Client: The target is a metal-sensing transcriptional repressor from Comamonadaceae: MSMVKDEAGKKALCDRLARVEGQLRGLQKLIQAEAESEKVAQQMTAARKALDKAFFALVATLIAEGQVDSDEVAALLLRFA

The starting antibody Fv, with its heavy (H:) and light (L:) chains each numbered sequentially, is: VH: EVQLQQSGPVLVKPGASVKISCKASGYTFTRLSMHWVRQSNGKSLEWIGRINPKNGETSYKHNFKDKASLTVDKSSSTAYMELHSLTSEDSAVYYCARSFLNYWGQGTTLTVSS VL: QAVVTQESALTTSPGETVTLTCRSSTGAITKRHLVNWVQEKPDHLFTGLIAGTRIQLPGVPARFSGSLIGDKAALTITGAQTEDEAIYFCALEEDKRLVFGGGTKLTVL

Consultant: All structures and binding effects discussed here are predicted by computer rather than measured in a laboratory.

Client: What does L:P58I do?

Consultant: Predicted affinity rises. In CDR-L2, proline rests against target A64, while isoleucine also reaches A60. Alanines a helical turn apart offer a low, nonpolar surface, which the branched side chain probably covers better. This becomes the baseline.

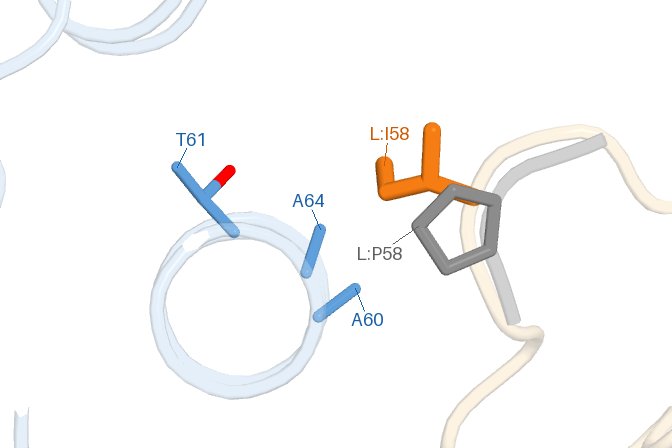
L:P58I beside target A60, T61 and A64, with the old side chain gray, the new one orange and the target residues blue. Each close-up shows one of several predicted models, with close polar atoms joined by dashes; the discussion ignores those that don't recur across predictions.

Client: How about H:S33D + L:R54Q?

Consultant: The pair is predicted to be tolerated, without a gain, so the baseline stays. H:D33 keeps the backbone hydrogen bond to target S70 but brings a negative charge near D71, and H:L32 loses contact with S70. L:Q54 lies against target F56 as arginine does, suggesting that this contact needs no positive charge.

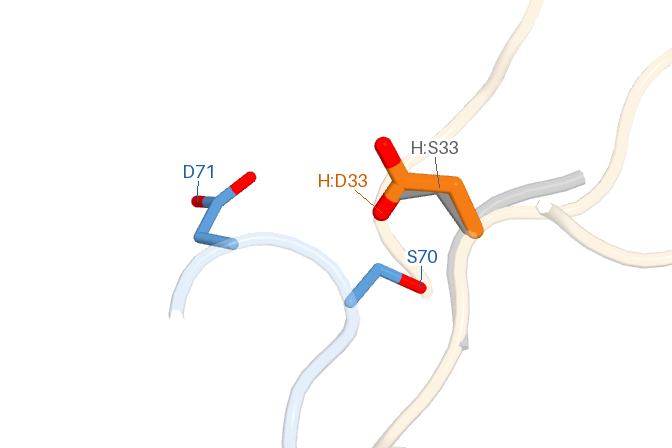
H:S33D with target S70 and D71.

Client: What happens with H:R98S + H:F100K?

Consultant: Predicted binding is far weaker, and the pair is dropped. In the baseline's CDR-H3, H:R98 hydrogen-bonds to the backbone of target I63, and H:F100 nestles against I63, S70 and V73. Serine may be too short for that bond, and lysine would put charge on a largely nonpolar patch. The variant cannot be placed reliably, however, and either mutation could be responsible.

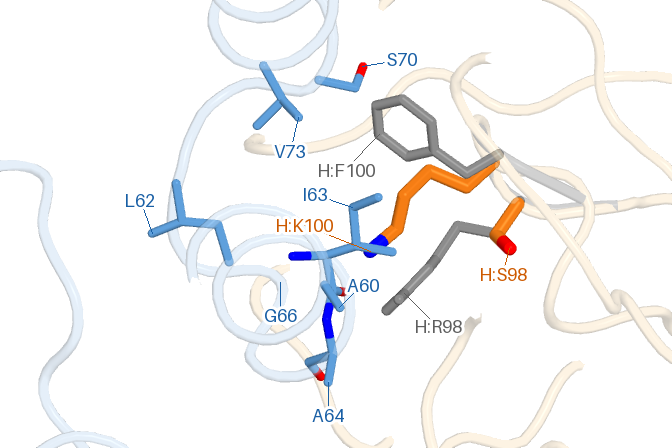
H:R98S + H:F100K laid onto the earlier design's pose, near target residues including I63, S70 and V73.

Client: And H:T28H + L:L34V?

Consultant: Predicted affinity falls, so neither is kept. In the baseline, H:T28 in CDR-H1 hydrogen-bonds to target Q67, and L:L34 in CDR-L1 covers A74, L77 and L78. Histidine might disrupt the bond, or the shorter valine might fall short of the helix, but there is no dependable model of this complex to tell.

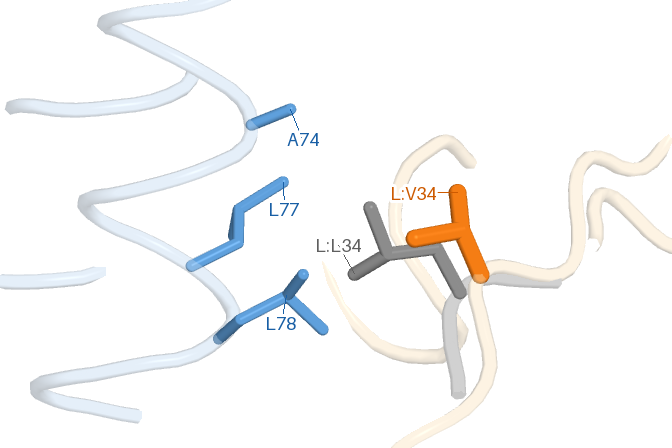
L:L34V with target A74, L77 and L78.

Client: What about H:T28S + H:F100D + L:I58P?

Consultant: This step is predicted to be very damaging, and the baseline stands. How the variant sits is uncertain. It alters the partner of target Q67, gives up the isoleucine that reaches A60, and replaces the ring beside I63 and V73 with an acid. Burying a charge there is plausibly costly, though that effect is not isolated.

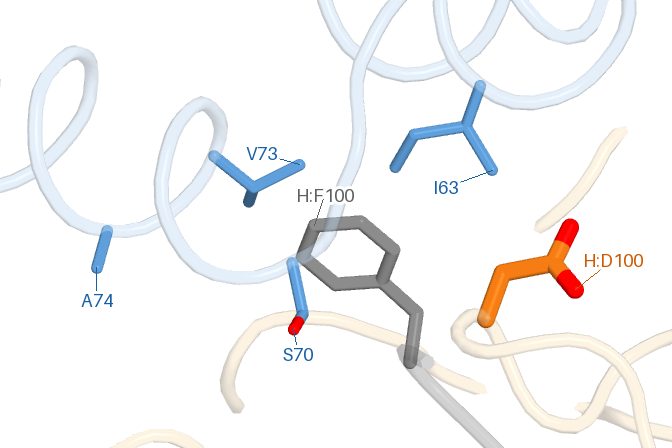
H:F100D with target I63, S70, V73 and A74.

Client: Does H:R31K change anything?

Consultant: Predicted binding is about the same, and arginine stays. Lysine in this CDR-H1 position still lies along target Q67, V68 and D69 and keeps the backbone-to-backbone hydrogen bond with S70. Arginine's bond to the Q67 backbone disappears, so it seems to contribute little here.

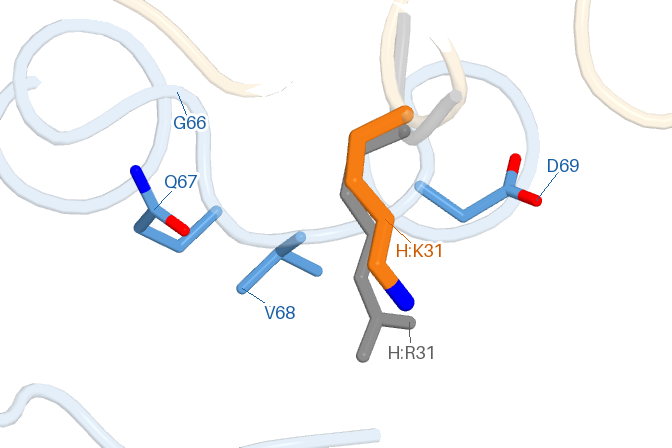
H:R31K with target G66, Q67, V68 and D69.

Client: How does H:N102D + L:I58P fare?

Consultant: Predicted binding is weaker, and the pair is set aside. In CDR-H3, H:N102 and its replacement both only graze target I63. Restoring L:P58 keeps the contact with A64 but loses A60. That is the likelier cause, since it undoes the first step.

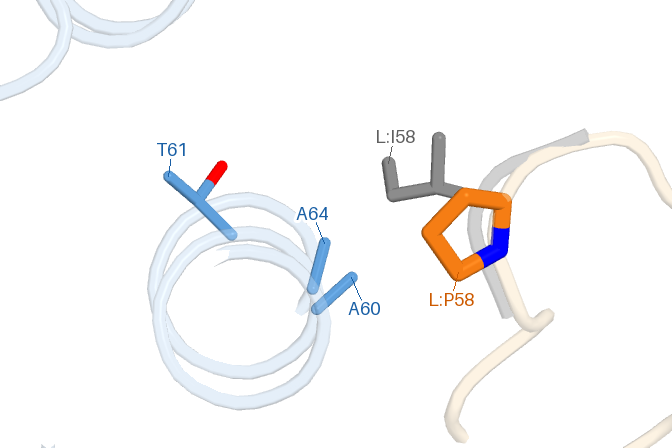
L:I58P with target A60, T61 and A64.

Client: What comes of L:L34F?

Consultant: It is predicted to be advantageous and joins the baseline. Leucine meets target A74, L77 and L78, whereas phenylalanine meets V73, A74 and L77; the broad ring may fit this hydrophobic helix face better. CDR-H1 contacts shift too. H:L32 now touches target D69, and H:S33 hydrogen-bonds to it through backbone and side chain. Meanwhile H:R31 loses its V68 contact, D69 salt bridge and S70 backbone bond, so the effect may not be purely local.

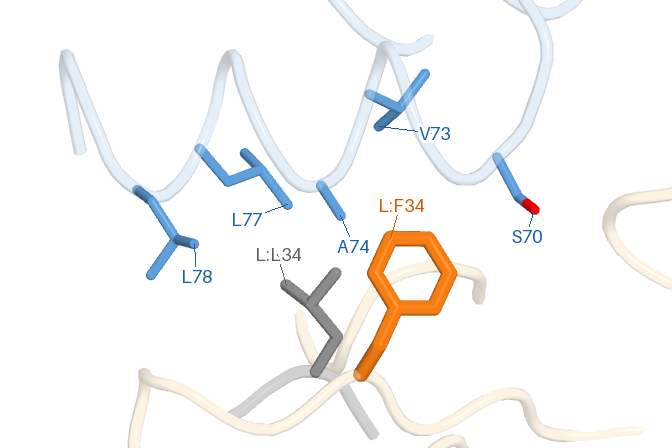
L:L34F with target S70, V73, A74, L77 and L78.

Client: And nearby, L:R32K?

Consultant: Predicted affinity holds steady, as does the baseline. Both residues lean on target L78, presumably through the hydrocarbon stretch that arginine and lysine share.

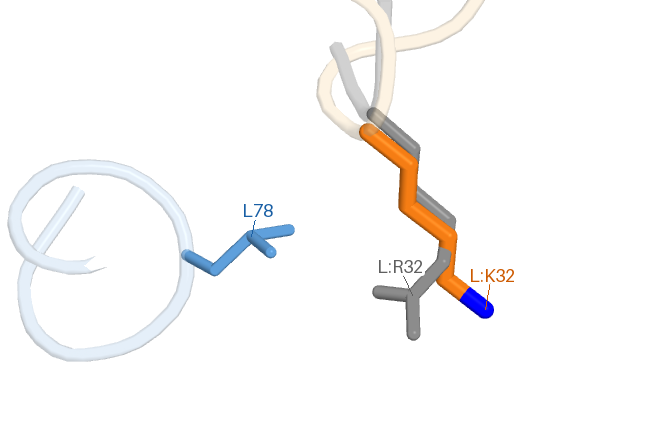
L:R32K with target L78.

Client: What does H:T28E + H:F100T do?

Consultant: Predicted binding is essentially unchanged, so the pair is not adopted. H:T28 by now only brushes target Q67, and glutamate finds no stable partner. H:F100 spans target I63, V68, D69, S70 and V73, while threonine retains just S70; L:F34 also trades V73 for L78. The contacts do not explain why so much can be lost, but the H:F100 ring appears dispensable in this setting.

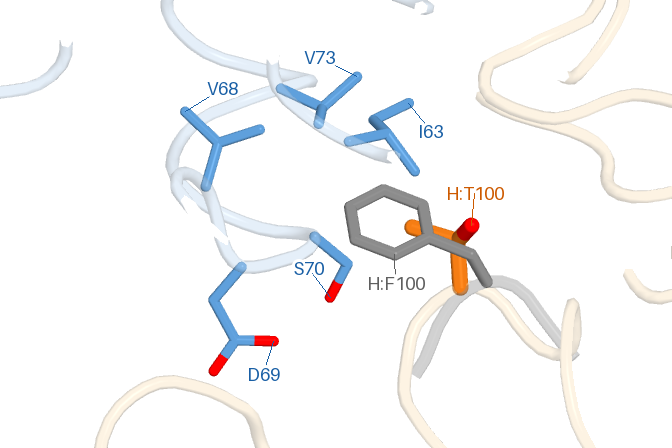
H:F100T with target I63, V68, D69, S70 and V73.

Client: How about H:S33T + H:F100V + H:N102D?

Consultant: Predicted affinity rises, and all three enter the baseline. H:T33 preserves serine's hydrogen bonds to target D69. H:V100 keeps I63 and S70 from the ring's wider footprint, and H:D102 still only skims I63. Elsewhere, H:R98 gains hydrogen bonds to the backbones of target I63 and A64, and L:F34 moves from V73 to L78. A compact nonpolar valine may let CDR-H3 settle against the helix end, but no single mutation can take the credit.

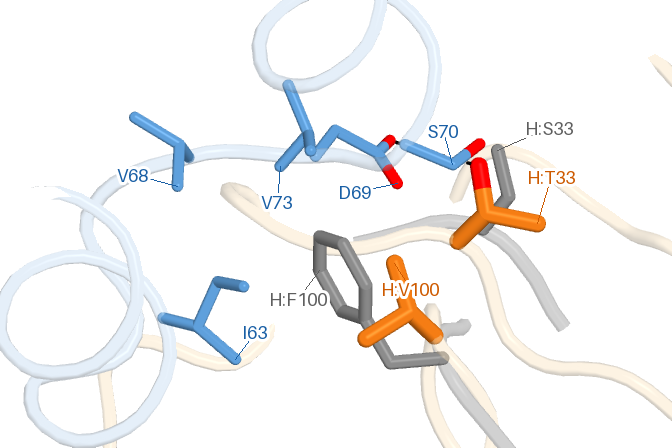
H:S33T + H:F100V with target I63, V68, D69, S70 and V73.

Client: What is the effect of L:R32S?

Consultant: It is predicted to be tolerated, with no benefit, and is not kept. Arginine has only a glancing contact with target L78 in this baseline, as does serine, so a long side chain seems unnecessary.

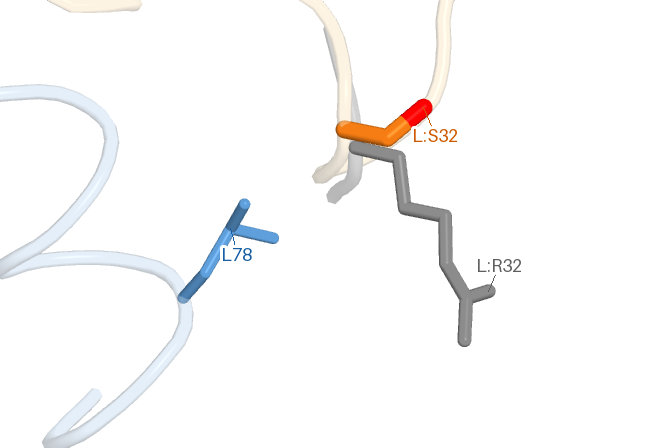
L:R32S with target L78.

Client: And H:L32W?

Consultant: Predicted affinity falls sharply, so leucine stays. Leucine fits against G66 and D69 in the target's loop, while tryptophan meets I63, D69 and S70. H:T33 loses its hydrogen bonds to D69, and H:R98 its bond to the I63 backbone. New backbone bonds from H:R31 and H:T33 to S70, and an H:R31 contact with D69, do not compensate. The bulky ring probably forces a less favorable alignment.

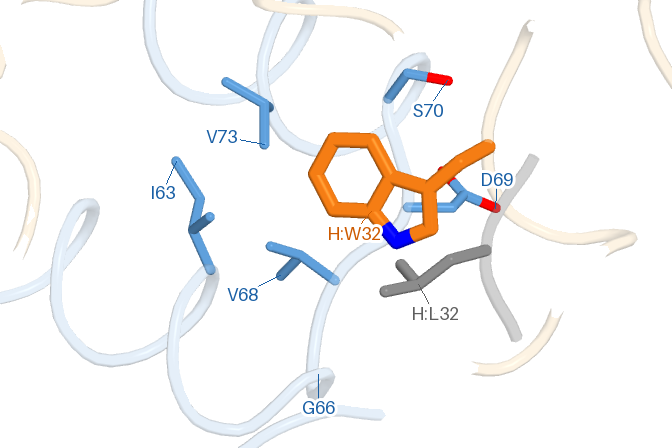
H:L32W with target residues including I63, G66, D69 and S70.

Client: What about the framework mutation L:A51Y?

Consultant: Predicted binding is much weaker, and alanine is retained. Alanine scarcely reaches target I63, whereas tyrosine presses against S70 and V73. H:L32 loses G66, and H:R98 loses its bonds to the I63 and A64 backbones. Target D71 gains a salt bridge with H:R50 but also comes near the like-charged L:E93. The added bulk seems to lever the heavy chain away from better contacts.

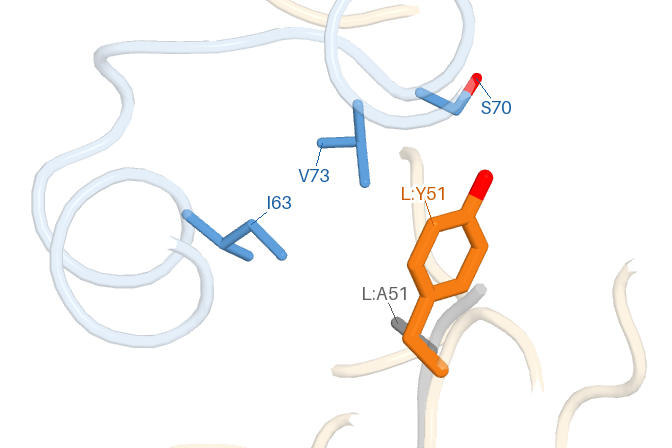
L:A51Y with target I63, S70 and V73.

Client: How does H:L101T + L:Q56S turn out?

Consultant: Predicted binding is stronger, making this the baseline. Neither H:L101 nor its threonine replacement in CDR-H3 makes lasting contact with the target, and in CDR-L2 both glutamine and serine merely brush target A60. The contacts do not explain the gain.

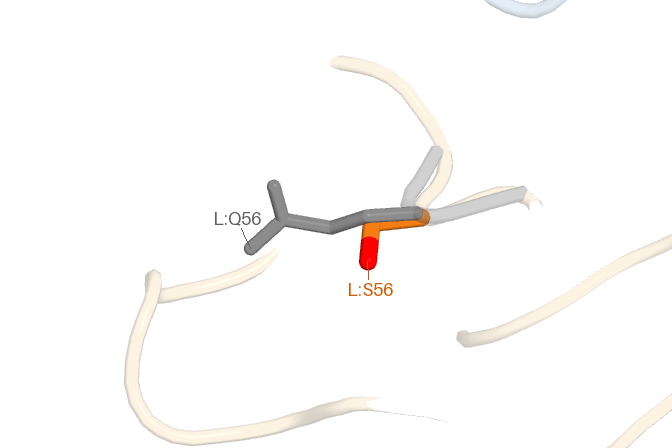
L:Q56S, with no target residue close enough to be drawn.

Client: What happens with H:L32Y?

Consultant: It is predicted to be highly damaging and is discarded. Tyrosine keeps leucine's contact with target G66 and hydrogen-bonds to the I63 and G66 backbones, but no longer rests on D69. H:R98 loses its bond to I63 and L:I55 its contact there, although H:R50 gains a salt bridge with D71. As with tryptophan, a large ring apparently costs its neighbors more than it adds.

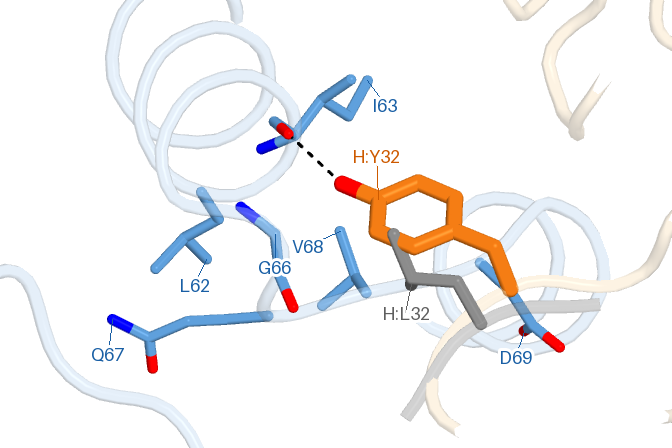
H:L32Y with target residues including I63, G66 and D69.

Client: And H:D102N + L:F34L + L:I58P?

Consultant: Predicted affinity falls steeply, and the baseline is unchanged. Of these restored starting residues, L:L34 holds target A74 but loses L77 and L78, L:P58 holds A60 and A64 but loses T61, and H:N102 remains marginal to I63. H:V100 also loses I63, while L:E93 gains a hydrogen bond to S70. Thinner coverage of the helices is the likely cause, in line with the earlier single mutations at both light-chain sites.

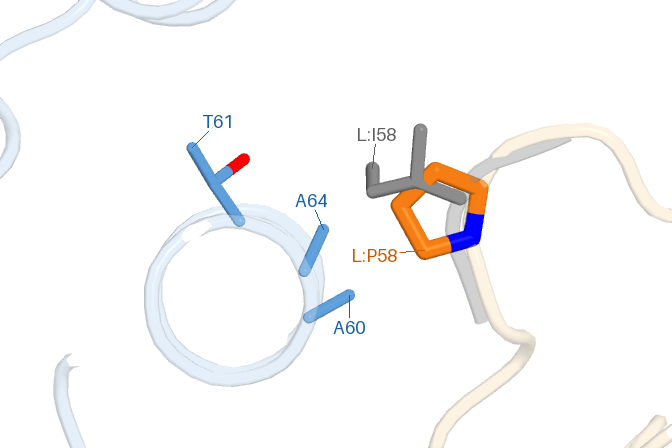
L:I58P with target A60, T61 and A64.

Client: What does L:R32S + L:E93D do?

Consultant: Predicted binding stays about level, so neither is carried forward. Serine reduces arginine's contact with target L78 to a light touch, and in CDR-L3 either acid hardly meets S70. Both positions look peripheral.

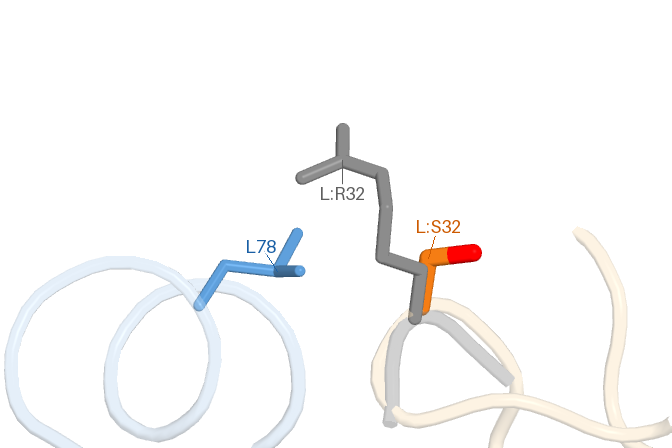
L:R32S beside target L78.

Client: Which design is best overall?

Consultant: The one carrying H:S33T + H:F100V + H:L101T + H:N102D + L:L34F + L:Q56S + L:P58I. Its predicted binding is far stronger than the starting design's, and its interface is modelled with confidence. Its sequence is: VH: EVQLQQSGPVLVKPGASVKISCKASGYTFTRLTMHWVRQSNGKSLEWIGRINPKNGETSYKHNFKDKASLTVDKSSSTAYMELHSLTSEDSAVYYCARSVTDYWGQGTTLTVSS VL: QAVVTQESALTTSPGETVTLTCRSSTGAITKRHFVNWVQEKPDHLFTGLIAGTRISLIGVPARFSGSLIGDKAALTITGAQTEDEAIYFCALEEDKRLVFGGGTKLTVL

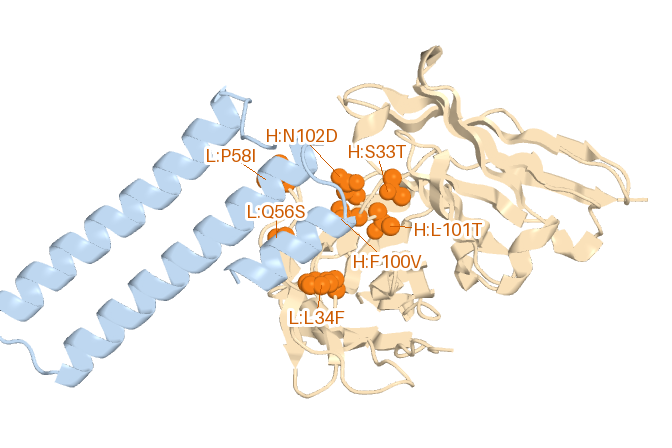
The whole final complex, with the target pale blue, the binder pale orange and the side chains that differ from the start as orange spheres.

Client: So what does this target want from a binder?

Consultant: The predictions favor hydrophobic coverage of its helices by the light chain. The clearest cases are an aromatic L:F34 against target A74, L77 and L78, and a branched L:I58 against A60, T61 and A64. L:I55 and L:L57 add nonpolar contacts around target I63, though neither is varied.

On the heavy chain, they favor a snug fit with hydrogen bonds around the target's loop: a medium-sized aliphatic H:L32 against G66 and D69, the small hydroxyl-bearing H:T33 and H:S99 bonding to D69, and the long H:R98 reaching the I63 backbone. An uncharged residue such as H:V100 suits the patch at I63 and S70, although the evidence there comes from combined mutations.

They argue against large rings in place of H:L32 or L:A51, which make new contacts while disrupting existing ones, and against shrinking L:F34 or returning L:I58 to proline. A charge in place of H:V100 and the loss of H:R98 also look risky. There is more predicted freedom at L:R32, which accepts lysine or serine, and at H:R31, which accepts lysine.